# Mutating a minibinder against a RelE/ParE family toxin

The target is a type II toxin-antitoxin system RelE/ParE family toxin from Sutterellaceae.

Target sequence: MRIRSVRHKGLKKFIQTGDTSGIRSADAEKLVHILIELICVPLPLLKRSRQIHEILEKRKHKLSNRKYAISVSASWRLVFIQDGETGDIIDLDYVQYH

Starting binder sequence: MDEFVEALEKILKVYYGTIEEYEKEKLKKIKELFSKISEEDYSKLYIKFGAKMIGITTFGDPSNKTINKFVDELEEEIEKILSQ

Co-folded model of the target and the binder:
């Protein structure tokens, strides 16, 4: 899947420059690994090897779009929307939860 | 240590079609050089150059010139480490 947009400013800076100051440096290697997998591996196949959770949205900009979360570390996730027409990743985000 | 080179080859094929013979030879050399460095140094390069590779593919402008510059920079960094 192609990554078309990135919401998290620190993550965007990291993939543009390699600068880890806007992300957890302990997550940096895993973020690279997961993002390469998202680019290289079709999502149905990636679901076989990695825990990916669909997030149900009550309001969708586009009904064919689906939102997913992938664990990065204990409290941090990658969250993204897959465009239902192109298969591209949009609004890629790096979020903390508990 | 072969995972990064394989990922780079896959990304180039997925987004941009074919990989030129020059790039194939460079990636083969880089794979060999990676086998000669420590795991710590490999991890640092994986993070730095892995992020850069994702950035090149995300912002949609990997010409042959851009890819060749990227692989040349990666090779140069590994050789600097080995010359220490």
């Amino acid at each position: 899947m192609r990554i078309r947009s990135v919401r998290h400013k620190g993550l965007k800076k990291f993939i543009q420059t390699g600068d880890t100051s806007g992300i957890r440096s302990a997550d940096a290697e895993k973020l690279v690994h997961i993002l390469i997998e998202l680019i290289c591996v079709p999502l149905p196949l990636l679901k076989r090897s990695r825990q990916i959770h669909e997030i149900l949205e009550k309001r969708k900009h586009k009904l064919s779009n689906r939102k997913y979360a992938i664990s990065v570390s204990a409290s941090w996730r990658l969250v993204f929307i897959q465009d239902g027409e192109t298969g591209d990743i949009i609004d890629l985000d790096y979020v903390q939860y508990h | 240590m072969d995972e990064f080179v394989e990922a780079l080859e896959k990304i180039l094929k997925v987004y941009y079609g074919t990989i030129e013979e020059y790039e194939k030879e460079k990636l083969k050399k880089i794979k060999e050089l990676f086998s000669k460095i420590s795991e710590e140094d490999y991890s640092k390069l994986y993070i730095k150059f892995g992020a850069k590779m994702i950035g090149i593919t995300t912002f949609g402008d990997p010409s042959n010139k851009t890819i060749n510059k990227f692989v040349d920079e990666l090779e140069e960094e590994i050789e600097k480490i080995l010359s220490q």

All structures and binding outcomes here are predicted by computation; none has been measured in a laboratory.

## Step 1

The starting binder is the reference, the design to beat. What follows from mutating its A to R at position 7, I to L at 11 and G to N at 55?

Prediction: The mutations are predicted to be harmless but no help, so the reference stays. In helix 1, binder R7 keeps the contact with target I36 and adds a salt bridge to E37, while binder L11 loses target I39. In helix 3, N55 meets target I15 and Q16. The gains and the loss may cancel.

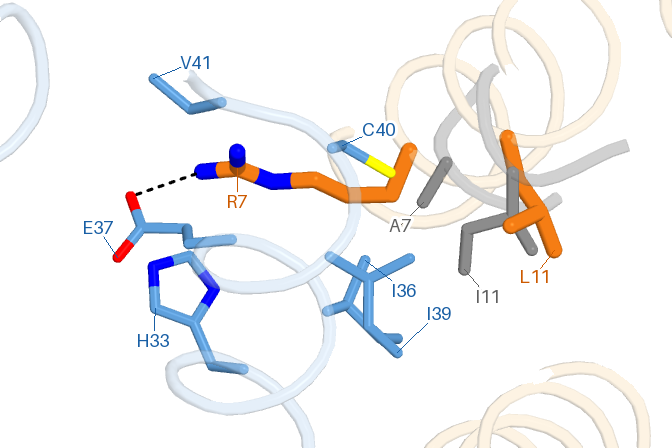
A to R at 7 and I to L at 11 near target I36, E37, I39 and C40, with old side chains gray, new ones orange and target residues blue. Only one of the repeated predictions is pictured each time, with dashes for its possible hydrogen bonds; some don't hold up in repeat predictions, and the text doesn't count them.

## Step 2

How does the binder fare with Y to H at position 15, K to R at 52 and T to E at 57?

Prediction: Predicted affinity is about the same, and the reference stands. Binder E57 rests against target I39, which threonine only grazes, but H15 gives up a faint contact with target R2. Like the lysine, binder R52 just brushes target I15.

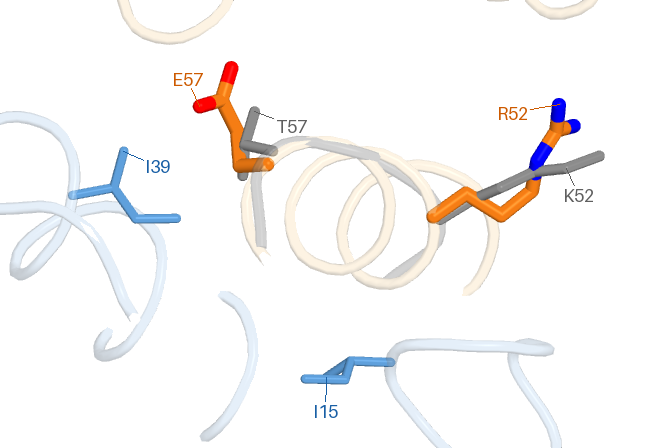
T to E at 57 and K to R at 52, with target I15 and I39.

## Step 3

What comes of I to M at position 11, Y to M at 15 and Y to G at 46?

Prediction: This variant comes out behind in the prediction and is dropped. Binder Y46, in helix 3, covers target E29, V32 and H33, whereas glycine hardly reaches V32. Losing the ring probably outweighs the new contact of M11 with target I36, though M15 also slips away from target R2.

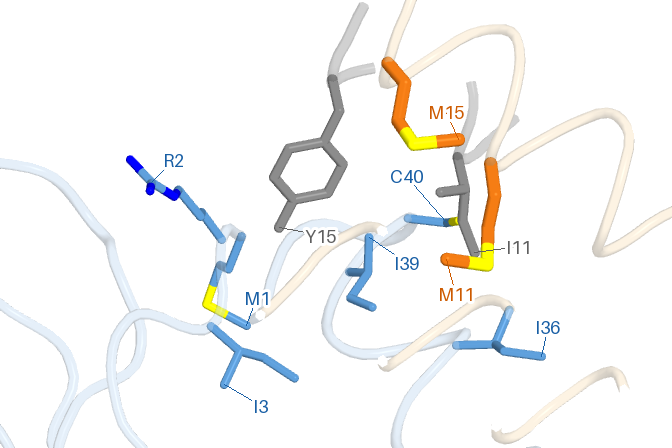
I to M at 11 and Y to M at 15, with target R2, I36, I39 and C40.

## Step 4

What is the effect of K to L at position 10, I to L at 47 and I to E at 54?

Prediction: By the model, this variant is far less likely to bind, and it is discarded. It has no reliable placement on the target. In the reference, binder I54 sits among target I15, V32, L35, I36 and I39. Burying a charge in that hydrophobic patch is the likeliest problem.

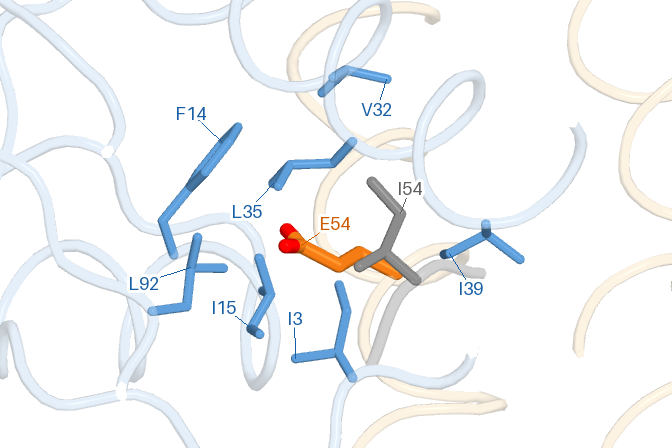
I to E at 54, laid onto the reference pose, with target I15, V32, L35 and I39.

## Step 5

What happens with A to F at position 51, I to K at 54 and G to V at 55?

Prediction: Predicted affinity is far lower, so the reference holds. No dependable bound structure emerges. The hydrophobic patch around binder position 54 presumably suits a positive charge no better than a negative one, and the larger F51 and V55 may crowd target F14 and I15.

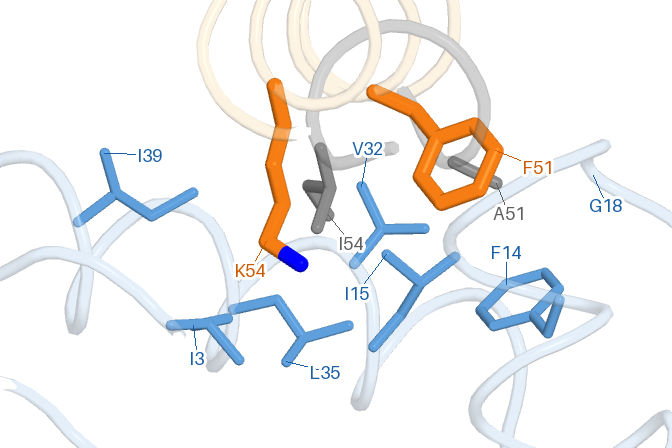
I to K at 54 and A to F at 51, with target F14, I15, V32 and L35.

## Step 6

How do F to L at position 4, S to R at 43 and T to N at 58 affect the complex?

Prediction: Together they are predicted to stabilize it, and the variant becomes the reference. Binder R43 replaces serine's hydrogen bond to target E29 with a salt bridge and side-chain packing. Binder N58 adds a hydrogen bond to the backbone of target I3, while position 4 still has no lasting contact. The charge pairing is a plausible contributor, but no mutation is tested alone.

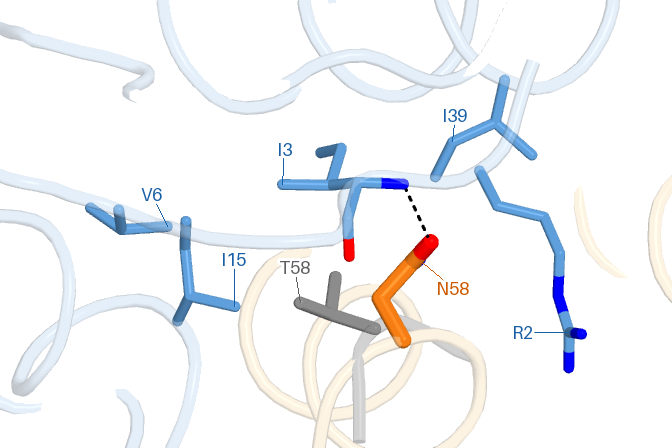
T to N at 58, with target R2, I3, V6 and I39.

## Step 7

What do K to R at position 10, V to N at 14 and K to R at 52 do?

Prediction: The variant comes out ahead in the prediction and is carried forward as the reference. Binder R10 and R52 lie against target C40 and T17 respectively, as the lysines do, and N14 newly grazes target C40. Such small differences do not explain the gain.

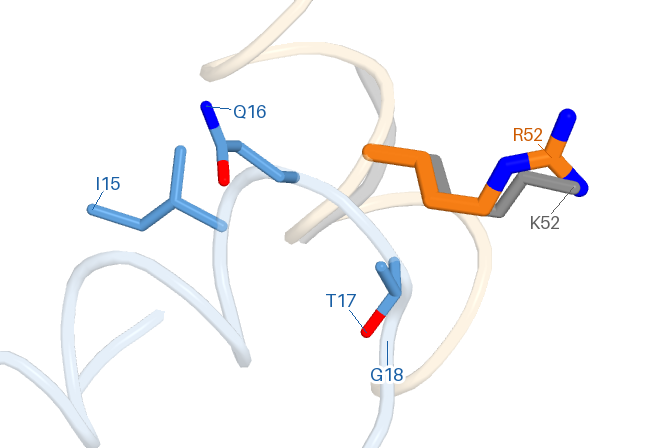
K to R at 52, with target I15, Q16, T17 and G18.

## Step 8

Where do N to V at position 14, Y to V at 46 and A to I at 51 leave the design?

Prediction: The set is predicted to be harmful and is not kept. Binder V46 retains target E29 but loses V32 and I36. Binder I51 reaches beyond target F14 to I15 and G18, binder V14 meets target V41, and the pose shifts. Less bulk at 46 and more at 51 may unsettle helix 3.

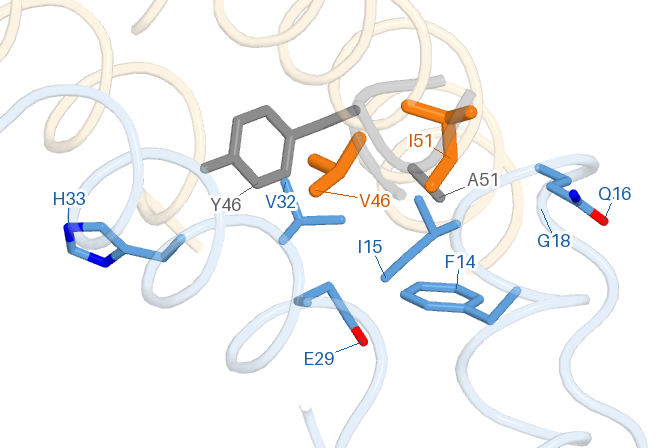
A to I at 51 and Y to V at 46, with target F14, I15, E29 and V32.

## Step 9

What results from E to K at position 39, Y to F at 46 and V to L at 71?

Prediction: The variant comes out level in the prediction, leaving the reference in place. Binder F46 keeps tyrosine's contacts with target E29, V32 and I36 and adds H33, suggesting that the ring matters more than the hydroxyl. Binder positions 39 and 71 have no lasting target contact before or after.

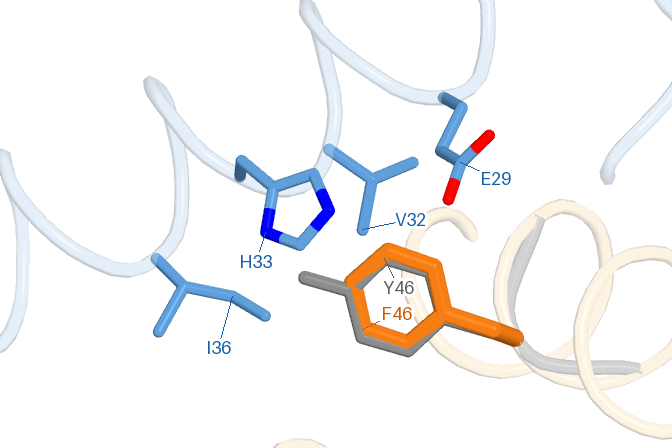
Y to F at 46, with target E29, V32, H33 and I36.

## Step 10

How does the design respond to N to S at position 14, Y to A at 15 and R to S at 43?

Prediction: It is less likely to bind, by the model, so the reference stays. Binder S43 offers target E29 a hydrogen bond in place of the salt bridge, a plausible cost. However, A15 also loses tyrosine's packing against target R2, and S14 the light touch on target C40.

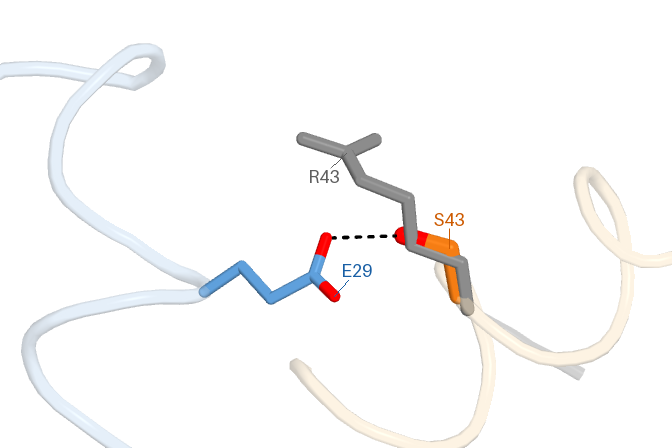
R to S at 43, with target E29.

## Step 11

What about A to V at position 51, N to F at 58 and F to E at 59?

Prediction: These mutations are predicted to destabilize the complex greatly and are rejected. Binder F59 nestles against target I3, V6 and I15, while glutamate finds no steady partner there. Binder F58 spreads over more of the target but loses the hydrogen bond to its I3, and V51 adds target I15. Losing the ring at 59 and crowding nearby may both contribute.

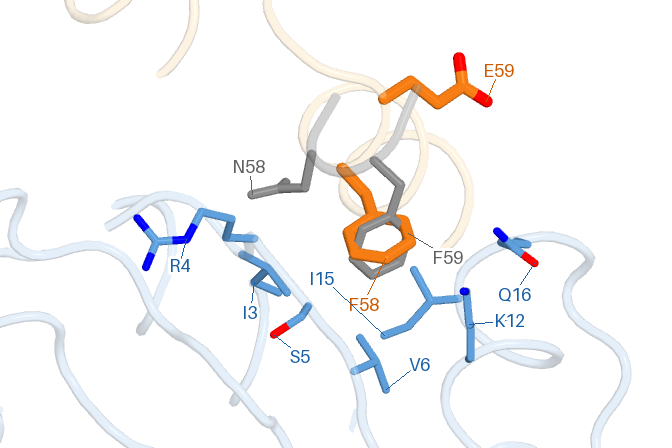
N to F at 58 and F to E at 59, with target I3, V6, K12 and I15.

## Step 12

What follows from Y to W at position 15, Y to D at 46 and K to P at 48?

Prediction: The variant comes out far behind in the prediction and is set aside. Its placement is too uncertain to give contacts. Binder D46 would put a charge where the ring meets target V32 and I36, and proline, lacking a backbone NH, may distort helix 3.

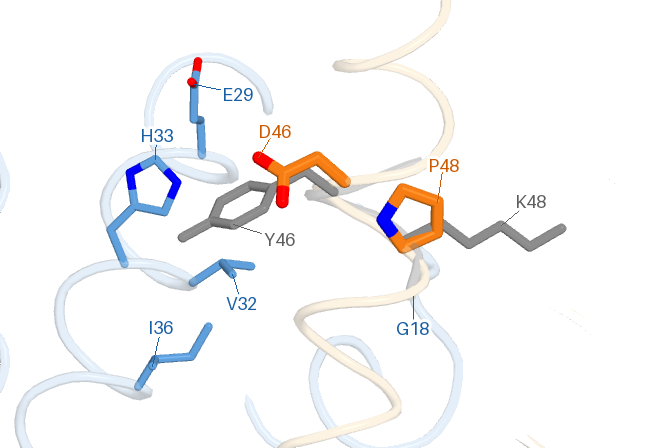
Y to D at 46 and K to P at 48, with target G18, E29, V32 and I36.

## Step 13

How does the binder fare with Y to W at position 46, N to S at 58 and F to Y at 59?

Prediction: Predicted affinity is much lower, and the reference is retained. Binder W46 and Y59 gain hydrogen bonds to the target backbone at E29 and V6, while S58 loses the one to target I3. Binder I11 and M53 also part from target I39 and I36 respectively. The larger aromatics may disturb the surrounding hydrophobic fit.

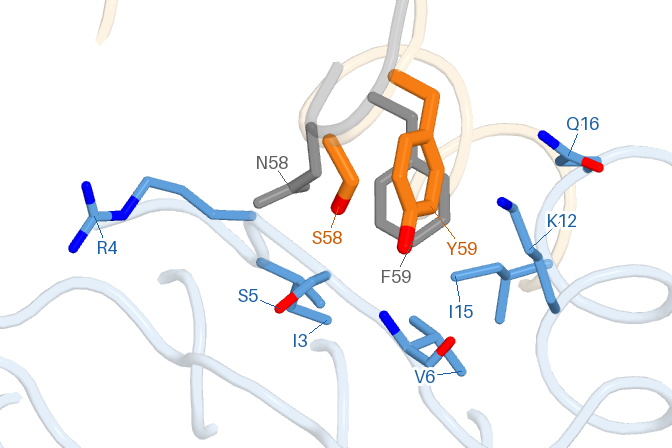
F to Y at 59 and N to S at 58, with target I3, V6, K12 and I15.

## Step 14

What is the effect of R to F at position 10, Y to D at 15 and Y to L at 46?

Prediction: The combination is predicted to be harmful and is dropped. Binder F10 still touches target C40, and D15 forms a salt bridge with target R2. But L46 holds only target V32, losing E29 and I36, which again suggests that this site prefers a ring.

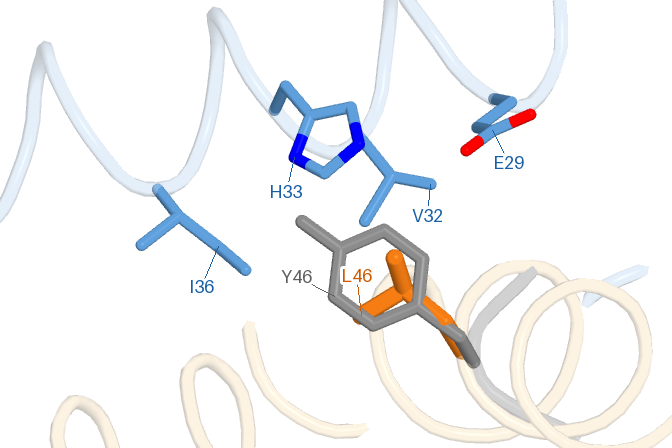
Y to L at 46, with target E29, V32, H33 and I36.

## Step 15

What comes of Y to K at position 15, R to K at 52 and N to T at 58?

Prediction: By the model, the variant is about as likely to bind, and the reference remains. Binder K15 loses target R2, K52 loses target T17, and T58 touches target I3 without the hydrogen bond. Either these interactions matter little, or new ones compensate, such as a hydrogen bond from binder Y46 to target H33.

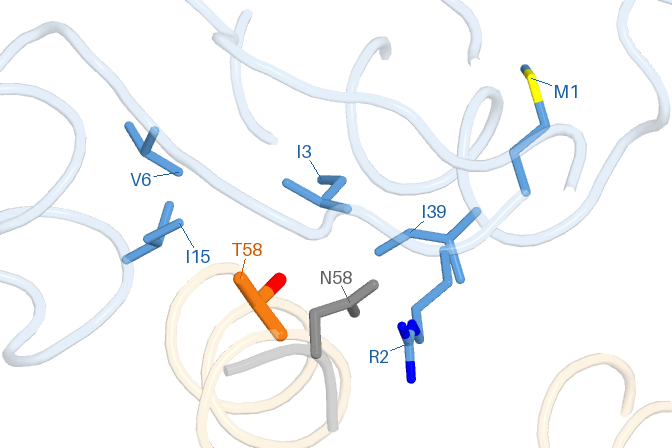
N to T at 58, with target R2, I3, V6 and I39.

## Step 16

What happens with R to N at position 43, A to R at 51 and R to N at 52?

Prediction: The mutations are predicted to be very harmful, and none is kept. Binder N43 loses the salt bridge to target E29, and N52 loses target T17. Binder R51 hydrogen-bonds to the backbone of target I15, but its bulk may be why binder I47 comes away from target F14.

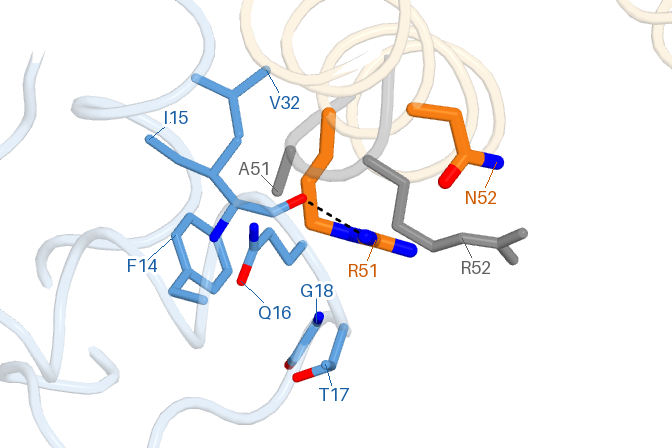
A to R at 51 and R to N at 52, with target F14, I15, T17 and G18.

## Step 17

How do K to L at position 48, A to Y at 51 and G to L at 55 affect the complex?

Prediction: They are predicted to destabilize it severely and are discarded. No trustworthy pose is found. In the reference, the binder's small A51 and G55 face target F14 and I15, so large replacements probably hold helix 3 off that surface.

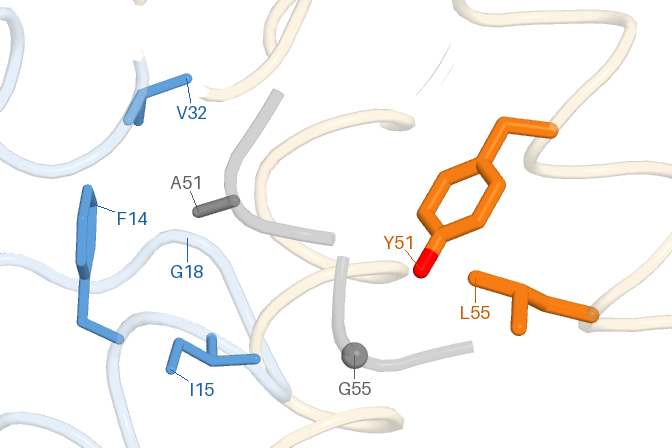
A to Y at 51 and G to L at 55, laid onto the reference pose, with target F14, I15 and G18.

## What this target wants from a binder

The best design is the one from step 7, which comes out ahead of the start in the prediction and has a confidently modelled interface. It carries F to L at position 4, K to R at 10, V to N at 14, S to R at 43, K to R at 52 and T to N at 58.

Final binder sequence: MDELVEALERILKNYYGTIEEYEKEKLKKIKELFSKISEEDYRKLYIKFGARMIGITNFGDPSNKTINKFVDELEEEIEKILSQ

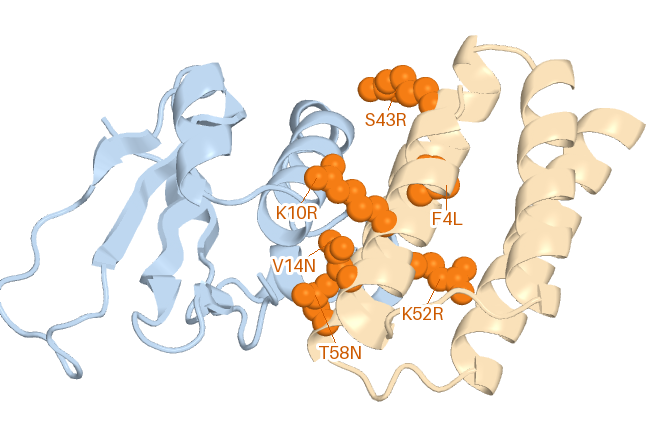
The final complex, with the target pale blue, the binder pale orange and side chains that differ from the start as orange spheres.

Because mutations come in groups, each position's role is an inference. The predictions favor a hydrophobic face on binder helix 3, with I54 in the patch formed by target I15, V32, L35, I36 and I39, flanked by I47 on target F14 and M53 on target I36. They favor tyrosine or phenylalanine at 46, a small alanine at 51, and phenylalanine at 59 against target I3, V6 and I15. Binder A7, R10 and I11 extend the interface from helix 1 over target I36, I39 and C40.

Among polar contacts, the predictions favor arginine at 43 to pair with target E29, while binder positions 15, 52 and 58 appear to allow some variety. They disfavor designs with a charge at 54, glutamate or tyrosine at 59, a nonaromatic residue or tryptophan at 46, added bulk at 51, or proline within helix 3. Extra hydrogen bonds and salt bridges do not appear to make up for a disrupted hydrophobic fit.